The target is an anti-anti-sigma factor from Actinoplanes.

Target sequence: MGECQEDLIVTTIRNAPGVITVRVIGELDIRTAPVLVKAVTDAAGERRDHLVRLDLAGVSFCDHAALRALHAAGVAAGPERVRIVATHHAVDMLLRLCGISTFLGHPAGATFCPN

Starting minibinder: PSLPEQLFEAISEAGDTGNPKLLPKIKAIAERIKKSNPSEEDWGFLRTFSDVVLGSKRFRKFRPQLREIFEDLLEAQ

Folding the sequences together gives this model.
């Protein structure tokens, strides 16, 4: 059973060589982001020679505070330690709004052009 | 920040705080977007954003008001 907060379920999966997968379902915001950050930090510290794969396909809402917290956790884990492998369109929307072309290894879609 | 960014931030804050006093601010930003002559790409973003917001339980307290604001906004496209 993974980490759980009212609106977010985080599951850590260790069934592949060299990889720990953190799967996220729900709404990722300032209230729920700490659950995900802990899971990422724990996974990265558990096996320092492993890739932490983030599966965000189930994240139906994401805000700037959550995005910042996740970025900080990825940076703290070290270069190329944390990689997003799937996203929901709500995550891609926020990345495009922020003008972010690549986030934790994930190429976002076309950048929304602010004027 | 761009007007769409301002809208996203204001709606997110309303969801975070439950503060109904943010609704006039959200409506004002939506009015400014209508006046900004949005591109088709901007309208694509706003349609997606409306779906995300109205489908999220995060915004359930203000869903009728937000639905009205988005319906009015998207009518202008």
């Amino acid at each position: 059973m993974g980490e759980c907060q009212e609106d977010l379920i985080v599951t850590t999966i260790r069934n592949a060589p060299g990889v720990i997968t953190v799967r996220v379902i729900g709404e990722l915001d300032i209230r729920t982001a700490p659950v995900l950050v802990k899971a990422v930090t724990d996974a990265a510290g558990e096996r320092r020679d492993h890739l932490v794969r983030l599966d965000l396909a189930g994240v139906s809402f994401c805000d700037h505070a959550a995005l910042r917290a996740l970025h900080a956790a990825g940076v703290a884990a070290g270069p190329e330690r944390v990689r997003i492998v799937a996203t929901h369109h709500a995550v891609d929307m926020l990345l495009r709004l922020c003008g972010i072309s690549t986030f934790l290894g994930h190429p976002a879609g076309a950048t929304f052009c602010p004027n | 920040p761009s007007l769409p960014e301002q809208l996203f931030e204001a709606i997110s804050e309303a969801g975070d705080t439950g503060n109904p006093k943010l609704l006039p601010k959200i409506k004002a930003i939506a009015e400014r977007i209508k006046k900004s002559n949005p591109s088709e790409e901007d309208w694509g973003f706003l349609r997606t954003f409306s779906d995300v917001v109205l489908g999220s339980k995060r915004f359930r307290k203000f869903r009728p008001q937000l639905r009205e604001i988005f319906e009015d906004l998207l009518e202008a496209q």

Every structure and binding outcome here was predicted by computation, not measured.

The first variant made the mutation R58V in a binder loop, and predicted recognition of the target deteriorated sharply. The arginine had formed salt bridges with the target's D29 and D63, rested against D29 and F61, and made a backbone hydrogen bond to E27. Valine cannot pair with acidic side chains, which may have mattered in this starting design, but the variant could not be placed reliably.

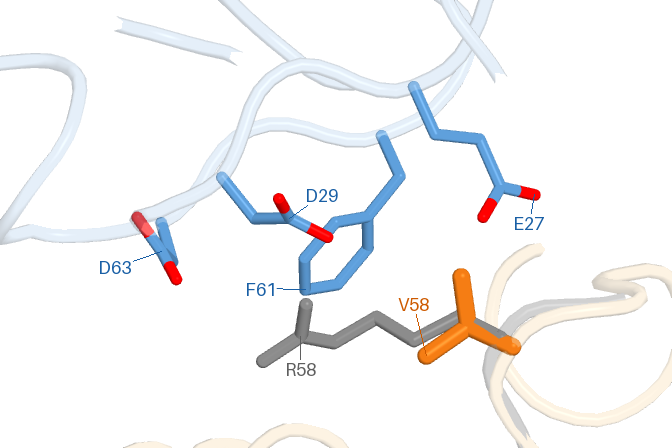
R58V laid onto the earlier pose near target E27, D29, F61 and D63, with the old side chain gray, the new one orange and target residues blue. Here and below, any dashes link polar atoms that lie close in one sampled model; the text counts only contacts that most of the models share.

The F49Y variant, altered in the binder's helix 3, was predicted to associate less readily than the running best, still the starting design. F49 had leaned on the target's M93. An added hydroxyl may be awkward beside that nonpolar side chain, though no trustworthy pose emerged to show it.

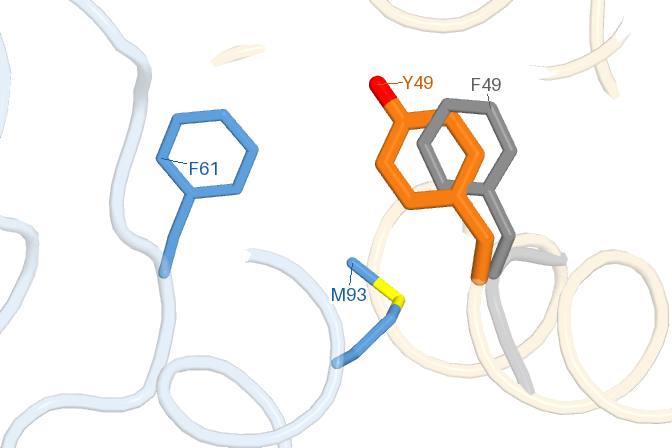
F49Y laid onto the earlier pose, beside target F61 and M93.

The bottom line on F8D, in helix 1, was much poorer predicted binding. The phenylalanine had nestled among the target's F61, D63, H64, M93, L94 and L97. The new pose was uncertain, but trading a ring for a negative charge in this largely hydrophobic pocket was probably costly.

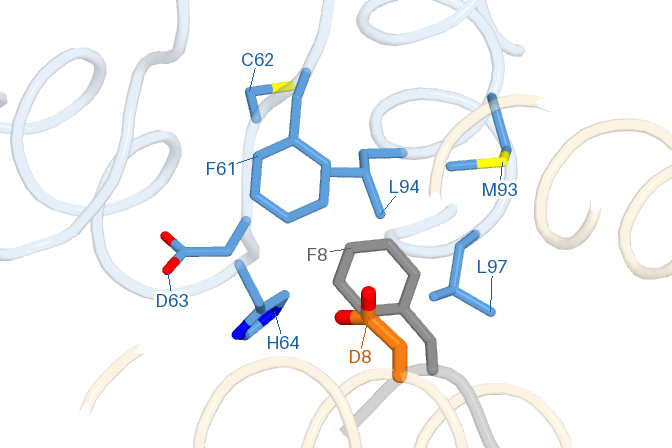
F8D with target F61, D63, H64, M93, L94 and L97.

With F45L in place in helix 3, the binder was predicted to fall far short of the running best. F45 had touched the target's M93, L97 and F112. The leucine variant gave no dependable pose, so its contacts could not explain the drop.

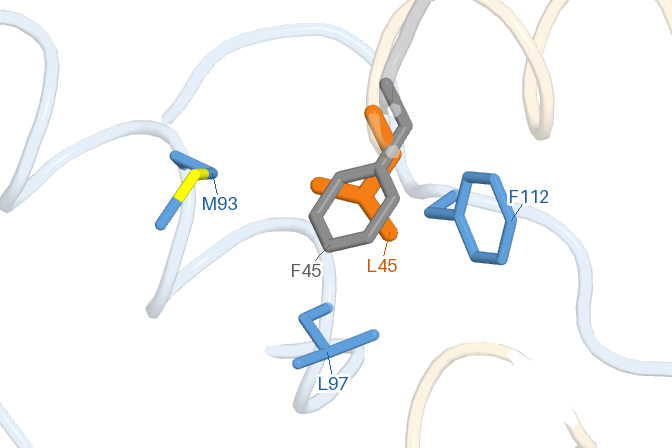
F45L laid onto the earlier pose, near target M93, L97 and F112.

When E5F was made in helix 1, predicted recognition improved, and this variant became the running best. Both side chains lay against the target's L97, but a hydrophobic ring plausibly suits leucine better than a carboxylate does. The gain came despite lost contacts elsewhere, including binder F8 with target H64 and binder V52 with target M93.

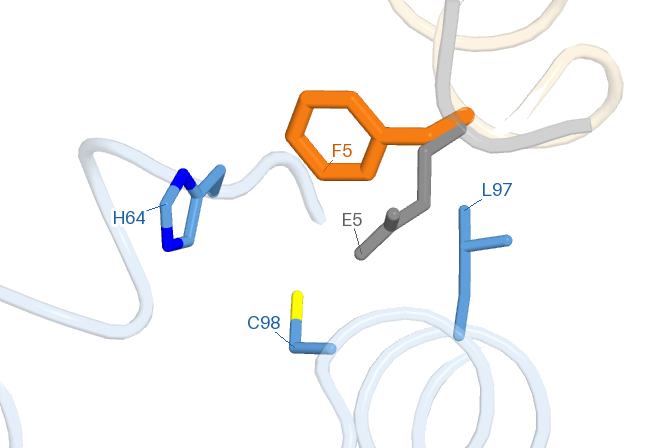
E5F beside target H64, L97 and C98.

Adding F49M in helix 3 gave a variant expected to associate far more readily than the running best, and it was carried forward. The methionine only grazed the target's M93 and L97, so its own contacts hardly explained the gain. Unlike phenylalanine or tyrosine, its flexible chain may have let its neighbours settle. Binder F5 reached target C98, binder V52 met target F61, and binder F45 exchanged target M93 for R96.

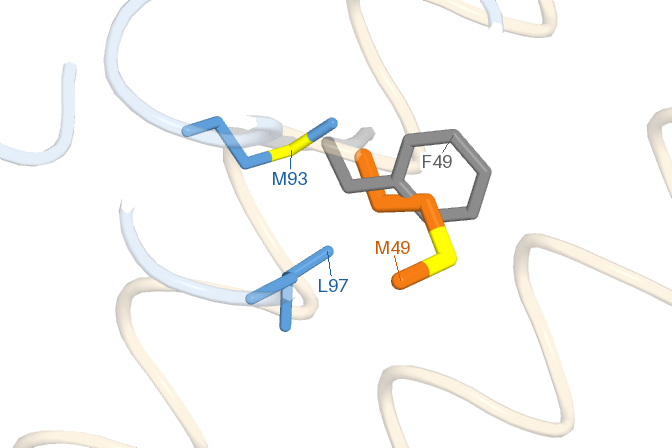
F49M beside target M93 and L97.

For F8W in helix 1, the verdict was much poorer predicted binding. Tryptophan touched the same target residues as phenylalanine (F61, M93, L94 and L97), while binder K57 lost a backbone hydrogen bond to target E27. The double ring may have been too bulky, although the contacts alone did not account for so large a loss.

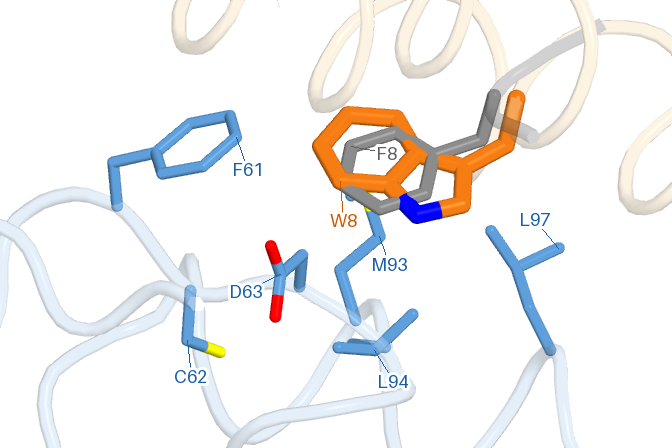
F8W among target F61, M93, L94 and L97.

With F8N at the same position, the binder underperformed the running best in the predictions. Asparagine kept contact with the target's L97 but lost F61, M93 and L94. A small polar side chain presumably left much of the hydrophobic pocket unfilled.

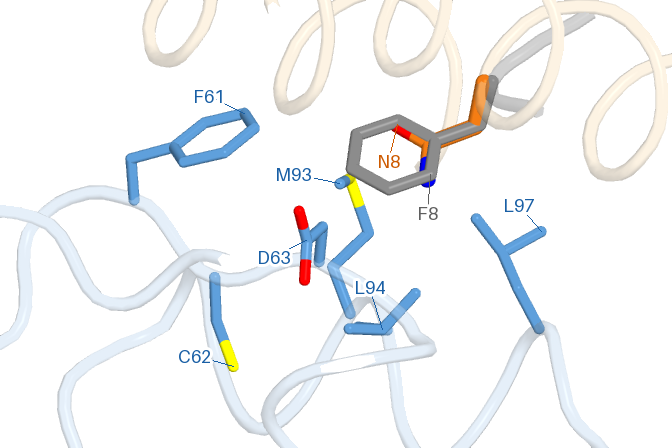
F8N with target F61, M93, L94 and L97.

When F45L was made in the design carrying E5F and F49M, predicted recognition improved, giving a new running best. Leucine kept the ring's contacts with target R96, L97 and F112 and added M93. Binder F5 gained target H64 and binder M49 settled against target L97, although binder R58 lost its salt bridge to target D63. The same mutation had fared very badly in the starting design, so its value seemed to depend on its surroundings, perhaps on M49 one helical turn away.

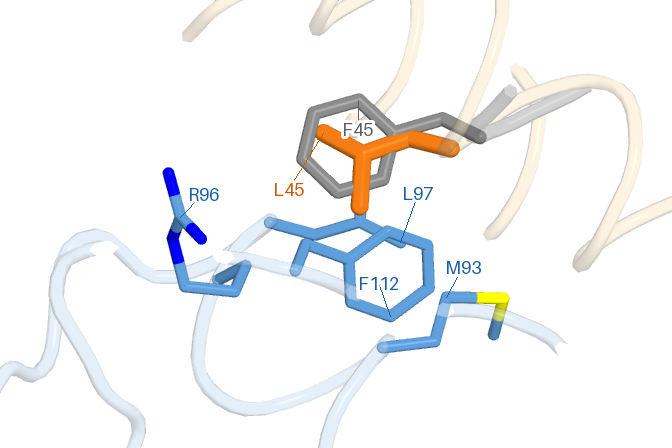
F45L among target M93, R96, L97 and F112.

The F8V variant in helix 1 was predicted to associate far less readily than the running best. The binder adopted a different pose, with valine touching the target's M93, R96 and L97 but not F61 or L94. This short, branched side chain probably lacked the reach to anchor the helix, despite being hydrophobic.

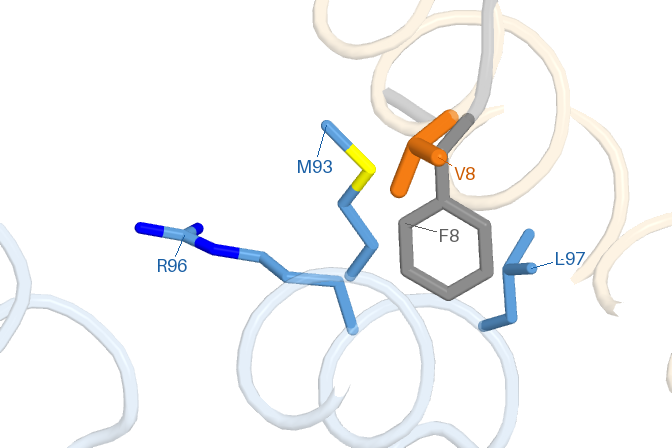
F8V near target M93, R96 and L97, with the old binder laid onto the new pose.

The bottom line on the loop mutation R58V, now made in the triple mutant, was essentially unaffected predicted binding, and it was not kept. Arginine's salt bridges, by then with target E27 and D29, disappeared. Valine still touched target F61 and made a backbone hydrogen bond to E27, as did binder K57. The reworked helical contacts may have made the charge less important than it was at the start.

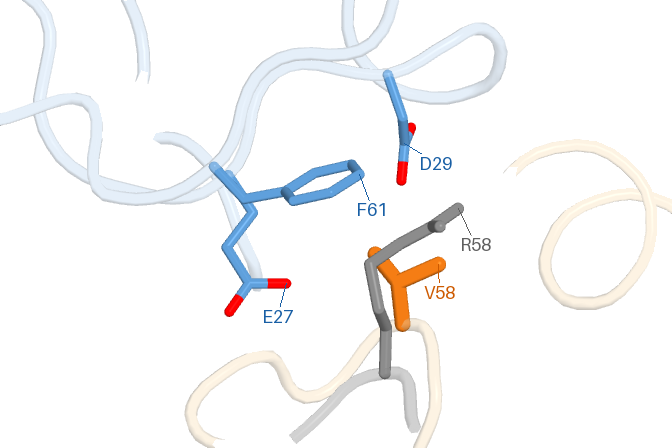
R58V beside target E27, D29 and F61.

With F8Y in place in helix 1, the binder roughly matched the running best in predicted binding and did not replace it. Tyrosine retained the contacts with target F61, M93, L94 and L97 and added a hydrogen bond to the backbone of C62. A single ring apparently fitted well, and the new bond may only have repaid the cost of taking the hydroxyl out of water.

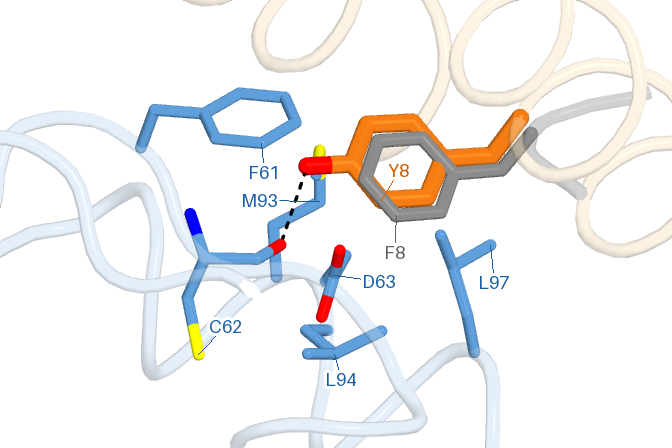
F8Y among target F61, C62, M93, L94 and L97.

When E41D was made in helix 3, predicted recognition continued much as before, so E41 stayed. Glutamate had formed a salt bridge with the target's R96, which the shorter aspartate scarcely reached. Binder T48 gained target H89, while binder L45 lost target L97. The bridge either contributed little or was offset by these shifts.

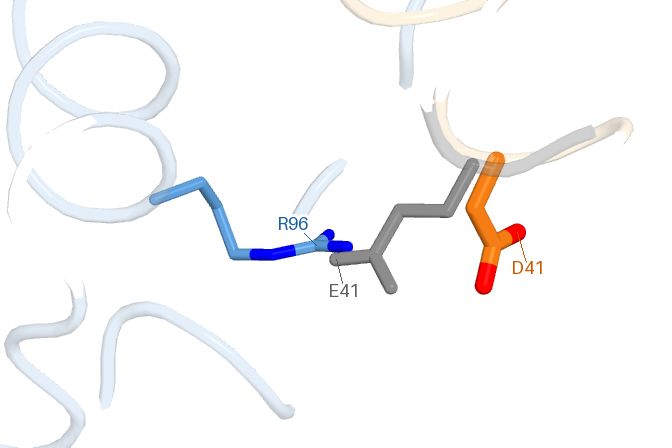
E41D beside target R96.

The V52T variant, also in helix 3, was expected to associate about as readily as the running best and was set aside. Threonine sat against the target's F61 and A90 just as valine had, probably because the two have similar shapes. Binder R58 came near the like-charged target R31, with no evident penalty.

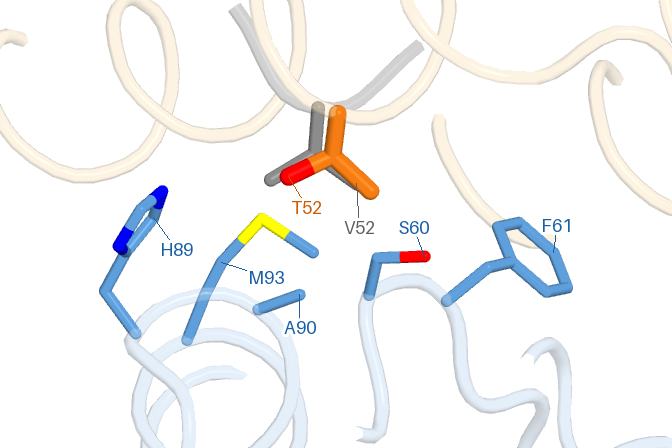
V52T with target S60, F61, H89, A90 and M93.

For D16Y in helix 1, the upshot was little change in predicted binding, and the running best stood. Aspartate had been close to the target's acidic D29 and D63, whereas tyrosine lay against M1, I30 and R31. Removing repulsion and adding contacts would usually be expected to help, so the contacts did not explain the tie.

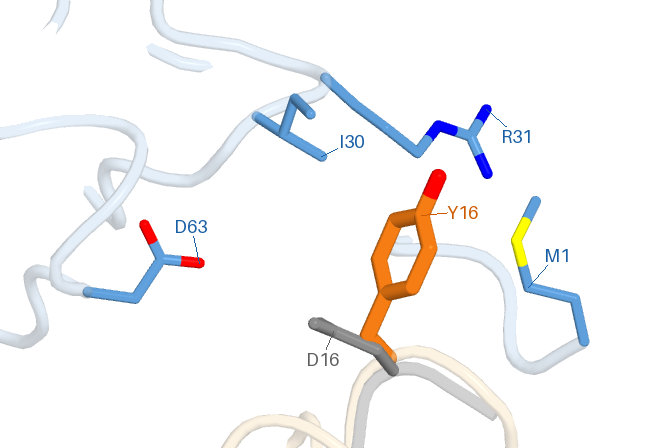
D16Y near target M1, I30, R31 and D63.

With F59I in its loop, the binder was modelled as roughly equal to the running best, and the mutation was not retained. Phenylalanine had touched the target's F61, while isoleucine found no consistent partner. The rest of the loop may have compensated, since binder S56 met target F61, and binder K57 and R58 gained backbone hydrogen bonds to target E27.

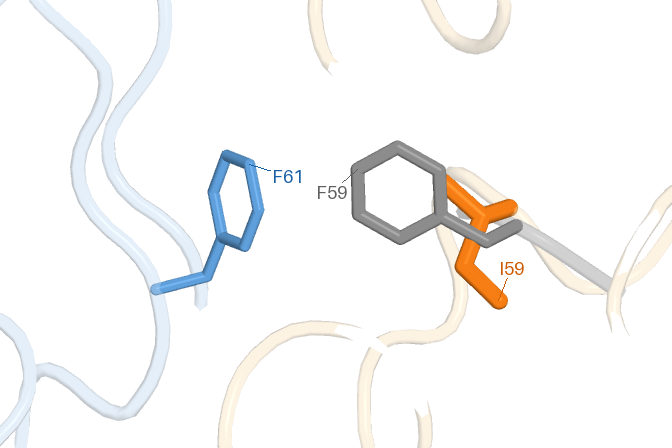
F59I beside target F61.

The best design overall carried E5F, F45L and F49M. It had a confidently modelled interface and was predicted to bind far better than the start.

Its sequence: PSLPFQLFEAISEAGDTGNPKLLPKIKAIAERIKKSNPSEEDWGLLRTMSDVVLGSKRFRKFRPQLREIFEDLLEAQ

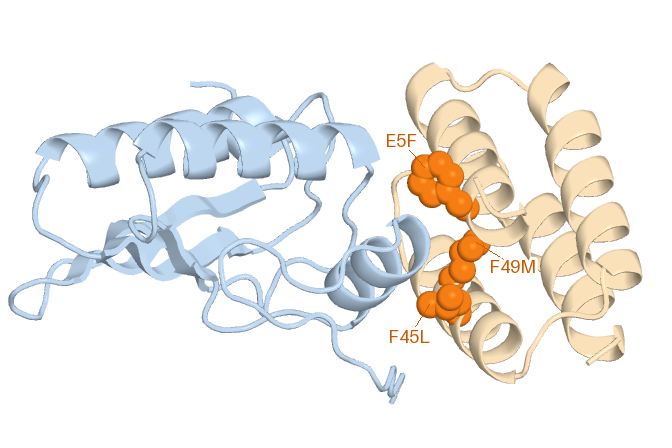
The whole final complex, with the target pale blue, the binder pale orange and side chains that differ from the start as orange spheres.

Above all, the predictions favored well-fitted hydrophobic side chains against the target's F61, M93, L94 and L97. Binder position 8 called for a single aromatic ring, either phenylalanine or tyrosine. Position 5 did better with phenylalanine than glutamate, position 49 preferred methionine, and position 45 preferred leucine once those two mutations were present.

Around that core, binder R58 and E41 paired with opposite charges on the target, but in the best design positions 16, 41, 52, 58 and 59 each tolerated the one substitution tried. The predictions argued against aspartate, asparagine, valine or tryptophan at position 8, against phenylalanine or tyrosine at 49, and against giving up R58 or F45 while the rest of the interface was still in its starting form.